Minibinder design against an Entamoeba TLDc domain-containing protein

The site on this Entamoeba TLDc domain-containing protein posed a problem of mixed chemistry. Aromatic and aliphatic side chains lay among charged residues and exposed backbone groups, so a binder had to cover greasy surface while accommodating its polar neighbours. All structures and binding outcomes here were computed, and no binder was ever made or tested.

Target sequence: MTFINTQINKLKQFVGLDNYEIIFDSDIMEMTRLSFVKSIEGRKDIAIVIINNYNHIYGCYQKLTIKHAQNPSQEGYTTKHNYCVDPYHFIFSLLSDSIPPTKWMKVPTPQRVLNQIKIMDTLEILPTNSNPLNDYIFCVAHAFGFWKPQLNEGESAYTFFKLNEAYINAPTHLELTGINQSKPGCNTYSKITRLLVIQFY

Starting minibinder, 86 residues: MLISFEDGSVVLVAENSKGNYVVFSLVEEDGENKVKTEEMTADELSKLIKKNRGVVEHAGIFEADDDEIEKLKDEILSTLEFYARR

In silico complex, binder last:
Amino acid sequence: MTFINTQINKLKQFVGLDNYEIIFDSDIMEMTRLSFVKSIEGRKDIAIVIINNYNHIYGCYQKLTIKHAQNPSQEGYTTKHNYCVDPYHFIFSLLSDSIPPTKWMKVPTPQRVLNQIKIMDTLEILPTNSNPLNDYIFCVAHAFGFWKPQLNEGESAYTFFKLNEAYINAPTHLELTGINQSKPGCNTYSKITRLLVIQFY
Amino acid sequence: MLISFEDGSVVLVAENSKGNYVVFSLVEEDGENKVKTEEMTADELSKLIKKNRGVVEHAGIFEADDDEIEKLKDEILSTLEFYARR
């Protein structure tokens, strides 16, 4: 059993499903928004697993079907978005220098940001054709996100400065990613070394 | 759309009917919070994001011309104020 499979097995107790398949692996597949979206669109029971340059392993879980971004030109005054509403969503840590494997559920919040946005939204897949967002792959609302990753190079991942308000008993940035905030109210940045998507069944 | 920057500041972004972006930021005038509004092309917004290490915290983008912006002005301000708190 490989090191990666050992880490993924820790997720089974959080997910409650015994079987899985790796459906995206940045070590094997091209790391582009298109490749990533094609791997996950239409699937349910999906975990996104991130390994960073500090050897922390963390991610998020979506139970409900992943939907592709809608064409924004089809509705008049509407929010253009590509996110998934999922009350079963959680973020997790599988390997950390400071905490054991843990999951965190999102804080229940009122359904309002500009009347157009549900606060319970969790995973956002950015439009493939958006020019200012061309390099973004996905983000987990109020948690973390990823640009077109330069694996083992640069700063392609960030962690949201209000993470501590977004999840019940939220981890610190240090606990989750191994990178300490330089001061309260700052995002932290890192590079990822591997991105996996796991489908459970 | 919500974008956060390295210094902890945030902006909201809408798209207008011309296909440009309307960027809302919080400014303080005489001890009072106000919304600064700035229209940008896609290239200008991309440069702003890159220059300031911006990250997209919420990708949902809404369409808003002047009428919609006026209807949403209090929500825009309160949203910017929420994220400005530490």
């Amino acid at each position: 059993m490989t090191f990666i499979n050992t880490q993924i097995n820790k997720l089974k107790q959080f997910v409650g499903l015994d079987n899985y398949e790796i459906i995206f692996d940045s070590d094997i597949m091209e790391m582009t928004r298109l490749s990533f979206v094609k791997s996950i669109e239409g699937r349910k029971d999906i975990a996104i697993v991130i390994i960073n340059n500090y050897n922390h392993i963390y991610g998020c879980y979506q139970k409900l079907t992943i939907k592709h971004a809608q064409n924004p030109s089809q509705e008049g005054y509407t929010t253009k978005h590509n996110y998934c509403v999922d009350p079963y969503h959680f973020i997790f840590s599988l390997l950390s220098d400071s905490i054991p494997p843990t999951k965190w559920m999102k804080v229940p919040t009122p359904q309002r940001v500009l009347n157009q946005i549900k606060i319970m939204d969790t995973l956002e897949i950015l439009p493939t054709n958006s020019n200012p967002l061309n390099d973004y792959i996905f983000c987990v609302a109020h948690a973390f996100g990823f640009w077109k990753p330069q694996l083992n190079e640069g700063e392609s991942a960030y962690t949201f400065f209000k993470l501590n308000e977004a999840y019940i008993n939220a981890p610190t940035h240090l606990e989750l990613t191994g990178i300490n905030q330089s001061k309260p109210g700052c995002n932290t940045y890192s590079k990822i070394t591997r991105l996996l998507v796991i489908q459970f069944y | 759309m919500l974008i956060s920057f390295e210094d902890g500041s945030v902006v909201l972004v809408a798209e207008n009917s011309k296909g440009n972006y309307v960027v809302f930021s919080l400014v303080e005038e005489d001890g009072e919070n106000k919304v600064k509004t700035e229209e940008m092309t896609a290239d200008e917004l991309s440069k702003l994001i890159k220059k300031n290490r911006g990250v997209v915290e919420h990708a949902g983008i809404f369409e808003a011309d002047d009428d919609e912006i006026e209807k949403l002005k209090d929500e825009i301000l309160s949203t910017l104020e929420f994220y400005a708190r530490r």

Each variant was built on the best design so far, called the reference, and compared with it. All replacements were in the binder.

The first variant, H58S, ranked better than the starting design and became the reference. His58, in the binder's fifth strand, had rested against the target's Tyr83 and Ile117, whereas serine only grazed target Glu124. Since packing was lost, the contacts did not explain the gain, though the smaller side chain may have relieved crowding.

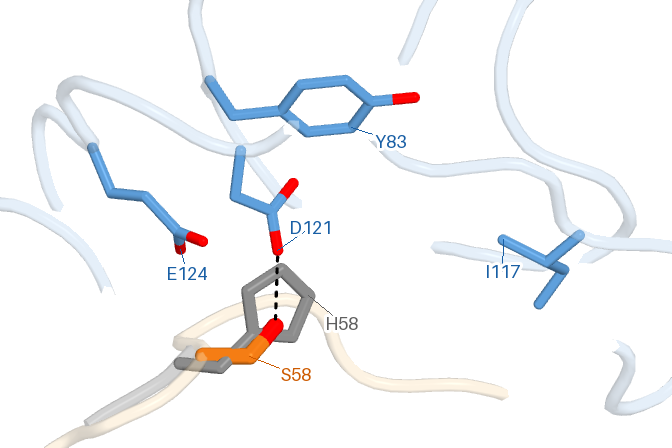
H58S with target Tyr83, Ile117 and Glu124, showing the old side chain in gray, the new one in orange and the target's residues in blue. Here and below, any dashes link polar atoms that lie close in one sampled model; the description keeps to bonds found in a majority of the models.

With G54A, predicted affinity fell, and the replacement was set aside. Gly54, in the loop before that strand, had made a backbone hydrogen bond to target Tyr136. Alanine barely reached that residue, and losing the bond may have accounted for the drop.

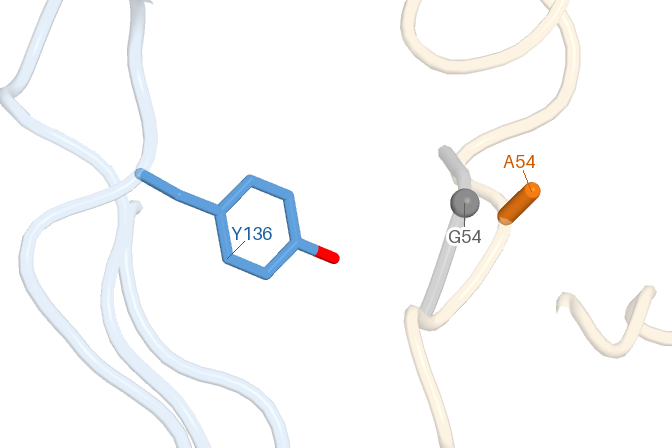
G54A beside target Tyr136.

Combining G54A, E57I and T79I was predicted to strengthen binding, and all three were carried forward. Glu57 in the fifth strand had lain against target Phe160; isoleucine packed on both Phe160 and His142 and formed a backbone-to-backbone hydrogen bond with the latter. In the second helix, Thr79 had only brushed target Arg112, while isoleucine settled against Leu114, Ile117 and Ile119. Both changes put hydrocarbon against largely nonpolar surface, although this variant could not apportion the credit. Ala54 now bonded through its backbone to target Tyr136 and Trp147, so its effect apparently depended on context.

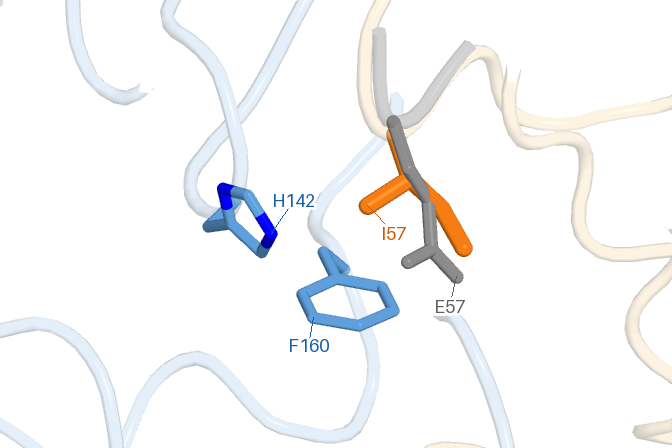
E57I with target His142 and Phe160.

R86F left predicted affinity about the same and was not kept. The binder's last residue went from skimming target Phe161 and Gly185 to packing against them, but this extra contact at the chain end brought no evident benefit.

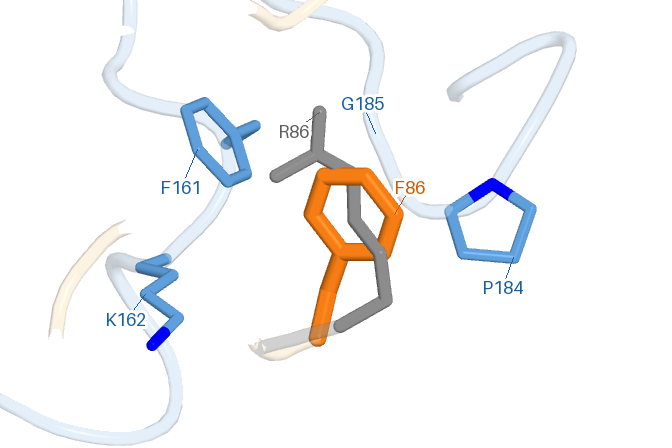
R86F near target Phe161, Lys162 and Gly185.

Predicted affinity rose with A14G and F82Y, and this pair joined the reference. Position 14, in the second strand, had no steady target contact as either residue. Phe82 in the second helix had made a backbone hydrogen bond to target Lys162; tyrosine packed against that lysine and hydrogen-bonded to Glu165. Binder Glu75 also gained a salt bridge to target Arg112. The added hydroxyl, well suited to a carboxylate partner, was a plausible contributor but was not tested alone.

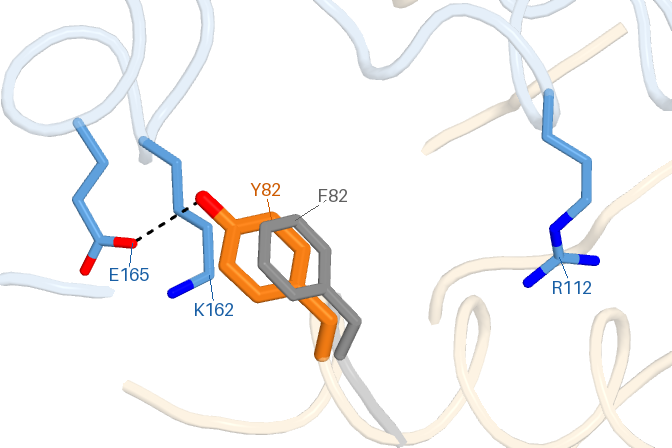
F82Y among target Arg112, Lys162 and Glu165.

R53V, I57H and R85H together ranked far worse and were discarded. The variant could not be placed reliably on the target, so its contacts were unknown. It gave up loop residue Arg53, which had formed a salt bridge to target Glu155, hydrogen-bonded to Asn152 and lain against Tyr189, none of which valine's short side chain was likely to match. It also put a polar ring in place of Ile57 and changed Arg85, whose backbone had bonded to target Lys162.

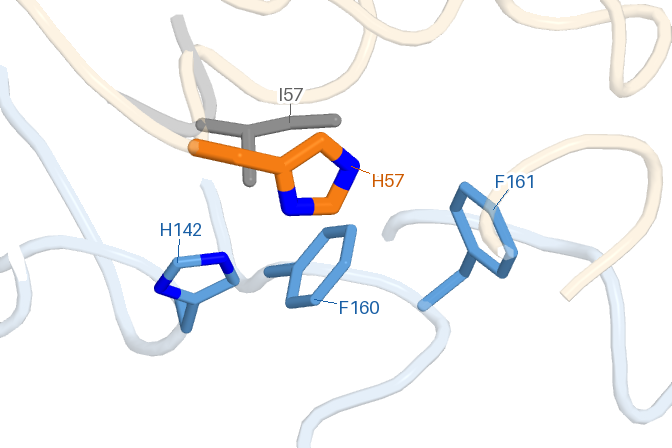
I57H laid onto the earlier design's pose, with target His142, Phe160 and Phe161.

Predicted binding was much weaker for L12F, I57P and R85K, and the reference stood. In the second strand, Phe12 met target Leu114 where leucine had met Ile117. Pro57 kept a backbone bond to target His142 but no longer packed on it, and binder Ser58 and Gly60 lost their hydrogen bonds to target Met120 and Glu124, respectively. Lys85 preserved the backbone bond to Lys162. Proline fits strands poorly and may have distorted this segment.

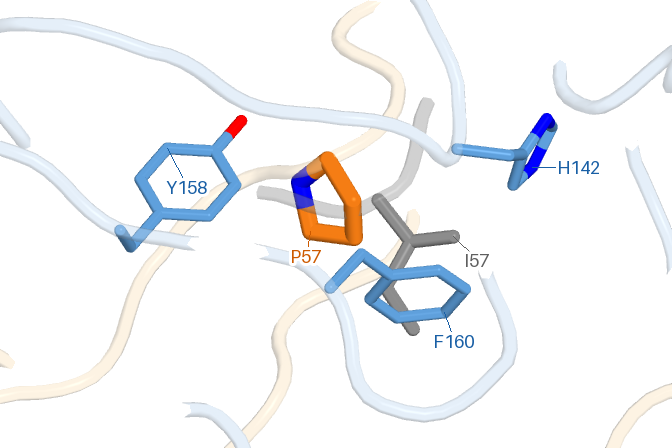
I57P with target His142, Tyr158 and Phe160.

Y21R sharply lowered predicted affinity and was dropped. Tyr21, in the third strand, had packed on target Pro132, whereas arginine contacted and hydrogen-bonded to target Tyr77. The binder's first helix also lost the contact of Leu45 with Pro132 and the bond from Asp43 to Asn131. A flexible, charged chain was probably a poor substitute for an aromatic face against proline.

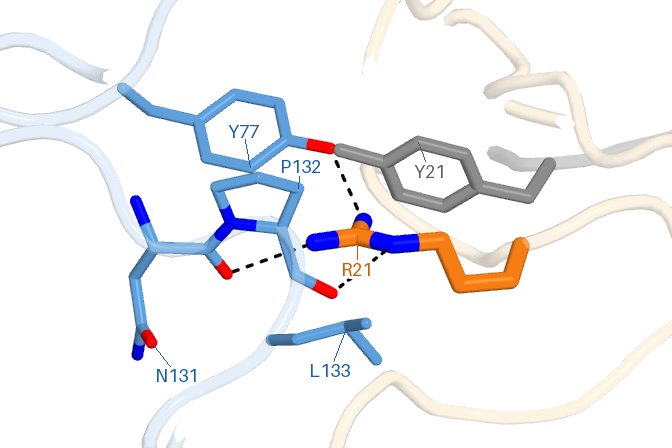
Y21R with target Tyr77, Asn131 and Pro132.

The variant carrying D43P, R85K and R86Q ranked worse and was not adopted. Proline removed the hydrogen bond between Asp43 and target Asn131, and Gln86 merely brushed Lys162 where arginine had by now packed on Phe161 and Gly185. Lys85 retained its backbone bond. Either loss could have mattered, as could the disappearance of the salt bridge from binder Glu75 to target Arg112.

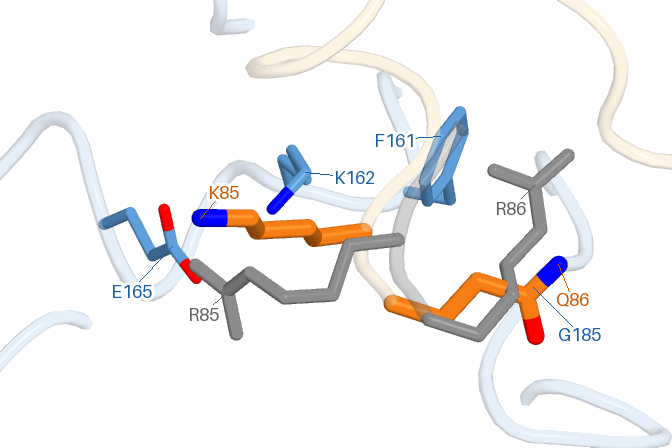
R85K and R86Q near target Phe161, Lys162 and Gly185.

E15K with I57E ranked far worse, so neither was retained. No dependable pose emerged. Glu15 in the second strand had made no steady target contact, while Ile57 had covered target His142 and Phe160, but the pair could not show which charge change was responsible.

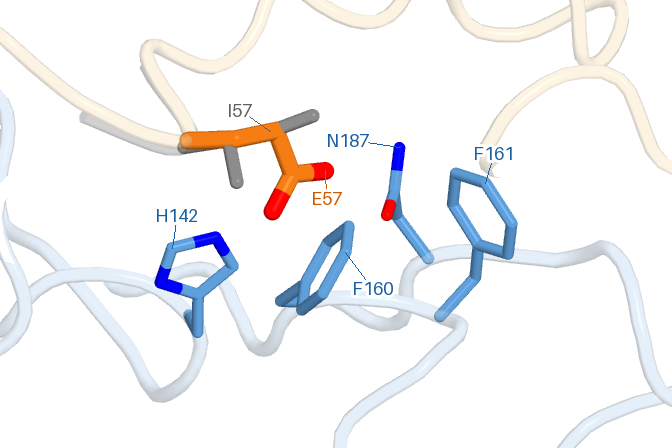
I57E laid onto the earlier design's pose, with target His142 and Phe160.

F5S, S46F and S58E were together predicted to weaken binding and were left behind. Ser5 in the first strand made a backbone bond to target Asn187, which phenylalanine had only grazed. Phe46 in the first helix added Asp135 to serine's contact with Pro132. In the reference, Ser58 had come to touch target Ile119 and hydrogen-bond to both the Met120 backbone and Glu124. Glutamate packed more widely but lost the Glu124 bond, and repulsion between the two acids may have offset its added contacts.

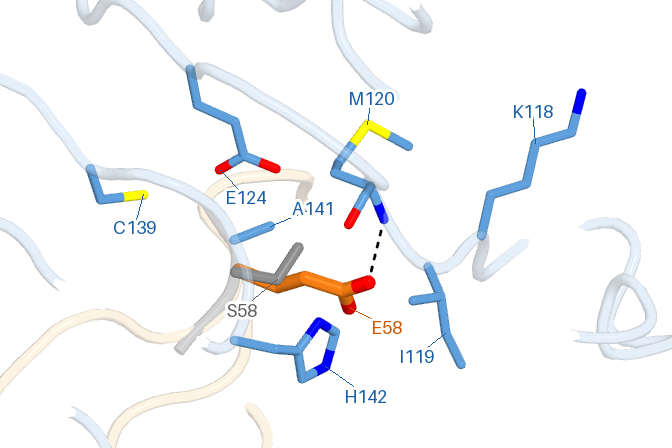
S58E among target Ile119, Met120, Glu124 and His142.

For E15L and V55L, predicted affinity was lower, leaving the reference unchanged. Leu15 gained a backbone bond to target Tyr77. At the start of the fifth strand, Leu55 kept valine's contacts with target Tyr158 and Asn187 but traded Tyr189 for Phe160. Further along, binder Ser58 lost touch with target Ile119 and Gly60 with Glu124, suggesting that the strand sat less well.

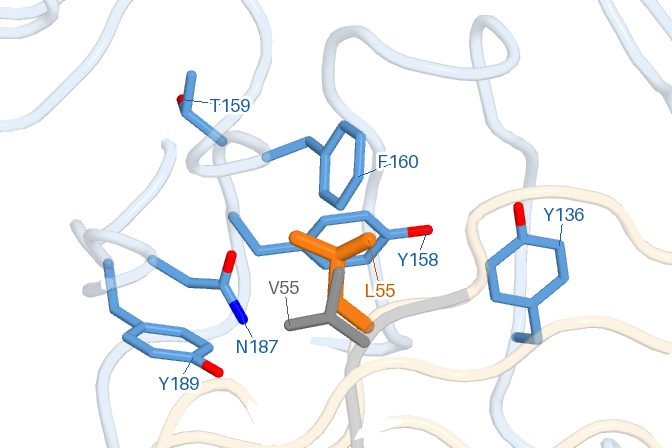
V55L with target Tyr158, Phe160, Asn187 and Tyr189.

R86K made no appreciable difference to predicted binding and was not taken up. Lysine lay against target Phe161 and Gly185 as arginine had, consistent with a tolerant chain end.

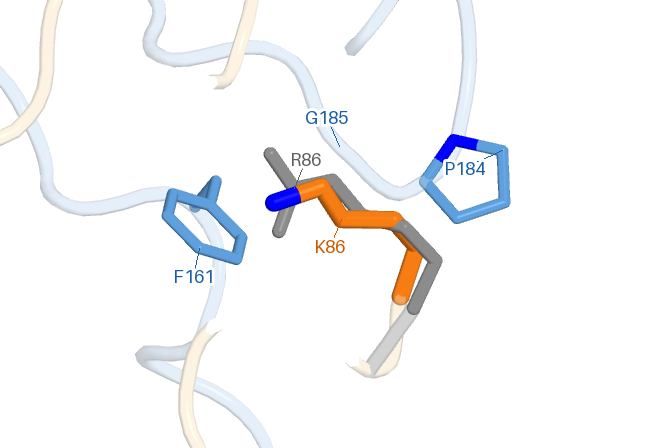
R86K beside target Phe161 and Gly185.

On its own, E15K made predicted affinity fall steeply, and Glu15 stayed. Neither side chain touched the target steadily, so direct contacts offered no explanation. The bond from binder Gly60 to target Glu124 and the salt bridge from Glu75 to target Arg112 both vanished, hinting at an indirect effect on the binder's shape or placement.

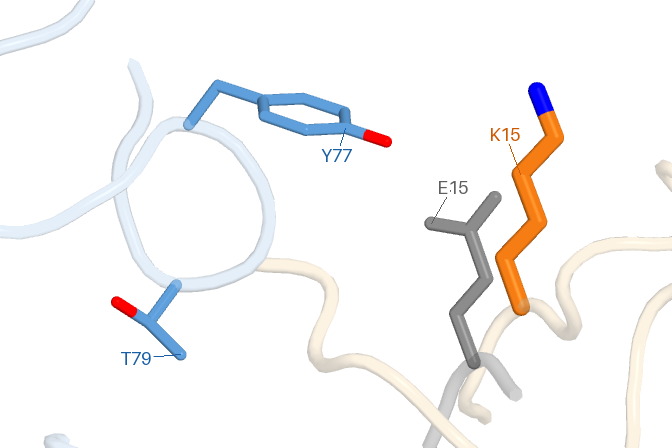
E15K with target Tyr77 and Thr79.

A59F, F62M and R85D ranked about level with the reference, which was retained. In the loop after the fifth strand, Phe59 kept alanine's backbone bond to target Glu124 and reached a hydrophobic patch including Leu126, Leu133, Tyr136, Phe138 and Cys139. Met62 touched target Ile117 as phenylalanine had. Asp85 kept the backbone bond to Lys162 while removing a positive charge from beside it. These apparently favorable changes yielded no net gain, for reasons the contacts did not reveal.

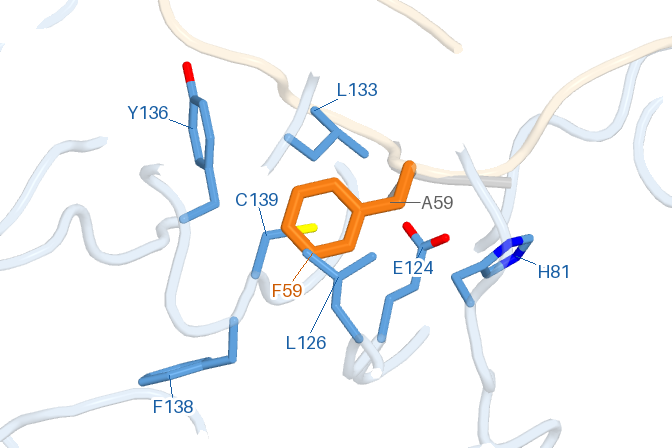
A59F among target Glu124, Leu126, Leu133, Tyr136, Phe138 and Cys139.

I57S and G60N gave far weaker predicted binding and were rejected. Ser57 held the backbone bond to target His142 and still touched Phe160, but no longer packed on the histidine. Asn60 lay against target Thr79 and Met120 and lacked glycine's backbone bond to Glu124. Reduced nonpolar cover and an altered loop were both possible causes.

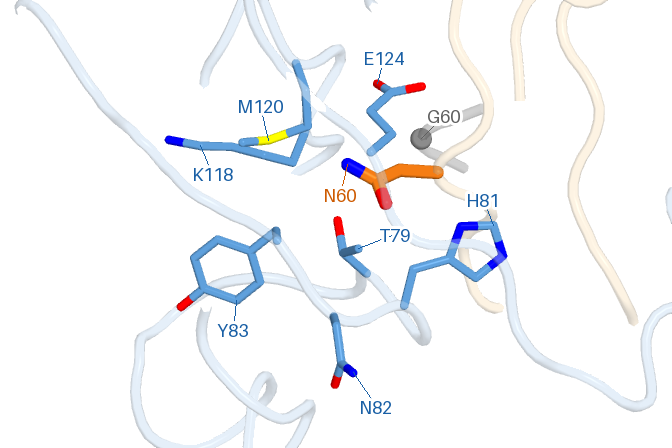
G60N near target Thr79, Met120 and Glu124.

The pair S58D and A59E ranked far worse and went no further. The model found no convincing pose. Both original residues had hydrogen-bonded to target Glu124, so placing two carboxylates there probably created repulsion.

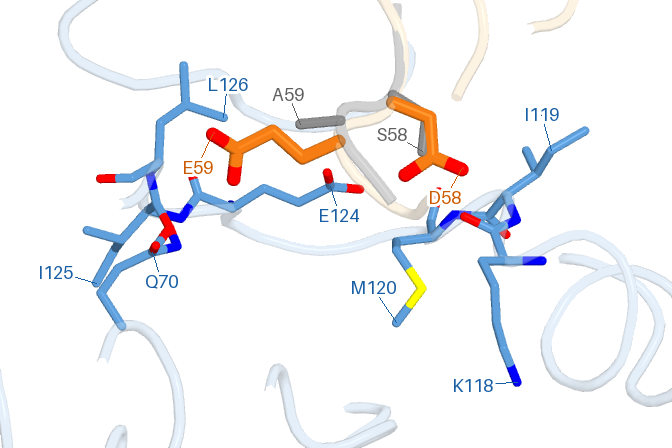
S58D and A59E laid onto the earlier design's pose, with target Ile119, Met120 and Glu124.

I57E alone was predicted to weaken binding greatly, and isoleucine remained. Glutamate kept the backbone bond and the packing on target His142 and Phe160, and even added a hydrogen bond to His142. However, the pose shifted, and binder Ser58, Glu75 and Tyr82 lost their respective contacts with target Ile119, Arg112 and Glu165. The new bond probably could not repay the cost of stripping water from a carboxylate against an aromatic surface.

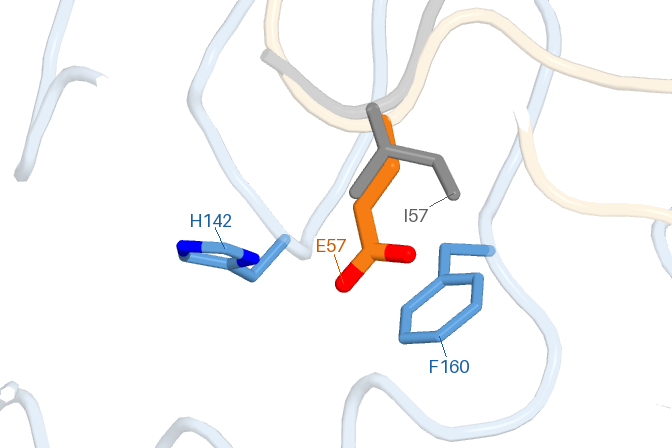
I57E with target His142 and Phe160.

The best design overall carried A14G, G54A, E57I, H58S, T79I and F82Y. It ranked far better than the start, and its interface was predicted with confidence.

Final sequence: MLISFEDGSVVLVGENSKGNYVVFSLVEEDGENKVKTEEMTADELSKLIKKNRAVVISAGIFEADDDEIEKLKDEILSILEYYARR

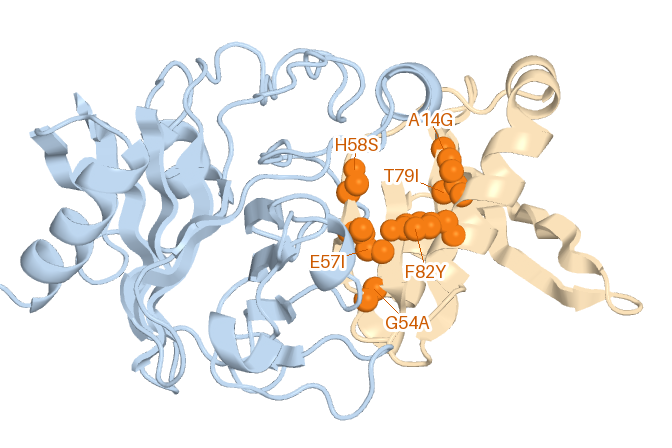
The final complex, with the target in pale blue, the binder in pale orange and side chains that differ from the start as orange spheres.

The predictions favor a binder whose residues 54 to 60 form backbone hydrogen bonds with target Tyr136, Tyr158, His142 and Glu124. Within that stretch they favor nonpolar isoleucine at 57, against His142 and Phe160, and small, uncharged serine at 58. On the flank, they favor aromatic Tyr21 against target Pro132, and they favor Glu15 over lysine despite its lack of direct contact. With less certainty, since these were changed only in combination, they support Ile79 against target Ile117 and Ile119, Tyr82 bonding to Glu165, Arg53 pairing with Glu155, and keeping Asp43, Val55 and Gly60. Position 86 tolerates phenylalanine or lysine, and added contact alone does not ensure a better ranking. The changes to avoid are charge at 57 or 21, lysine at 15, and probably proline in the fifth strand or acidic side chains facing target Glu124.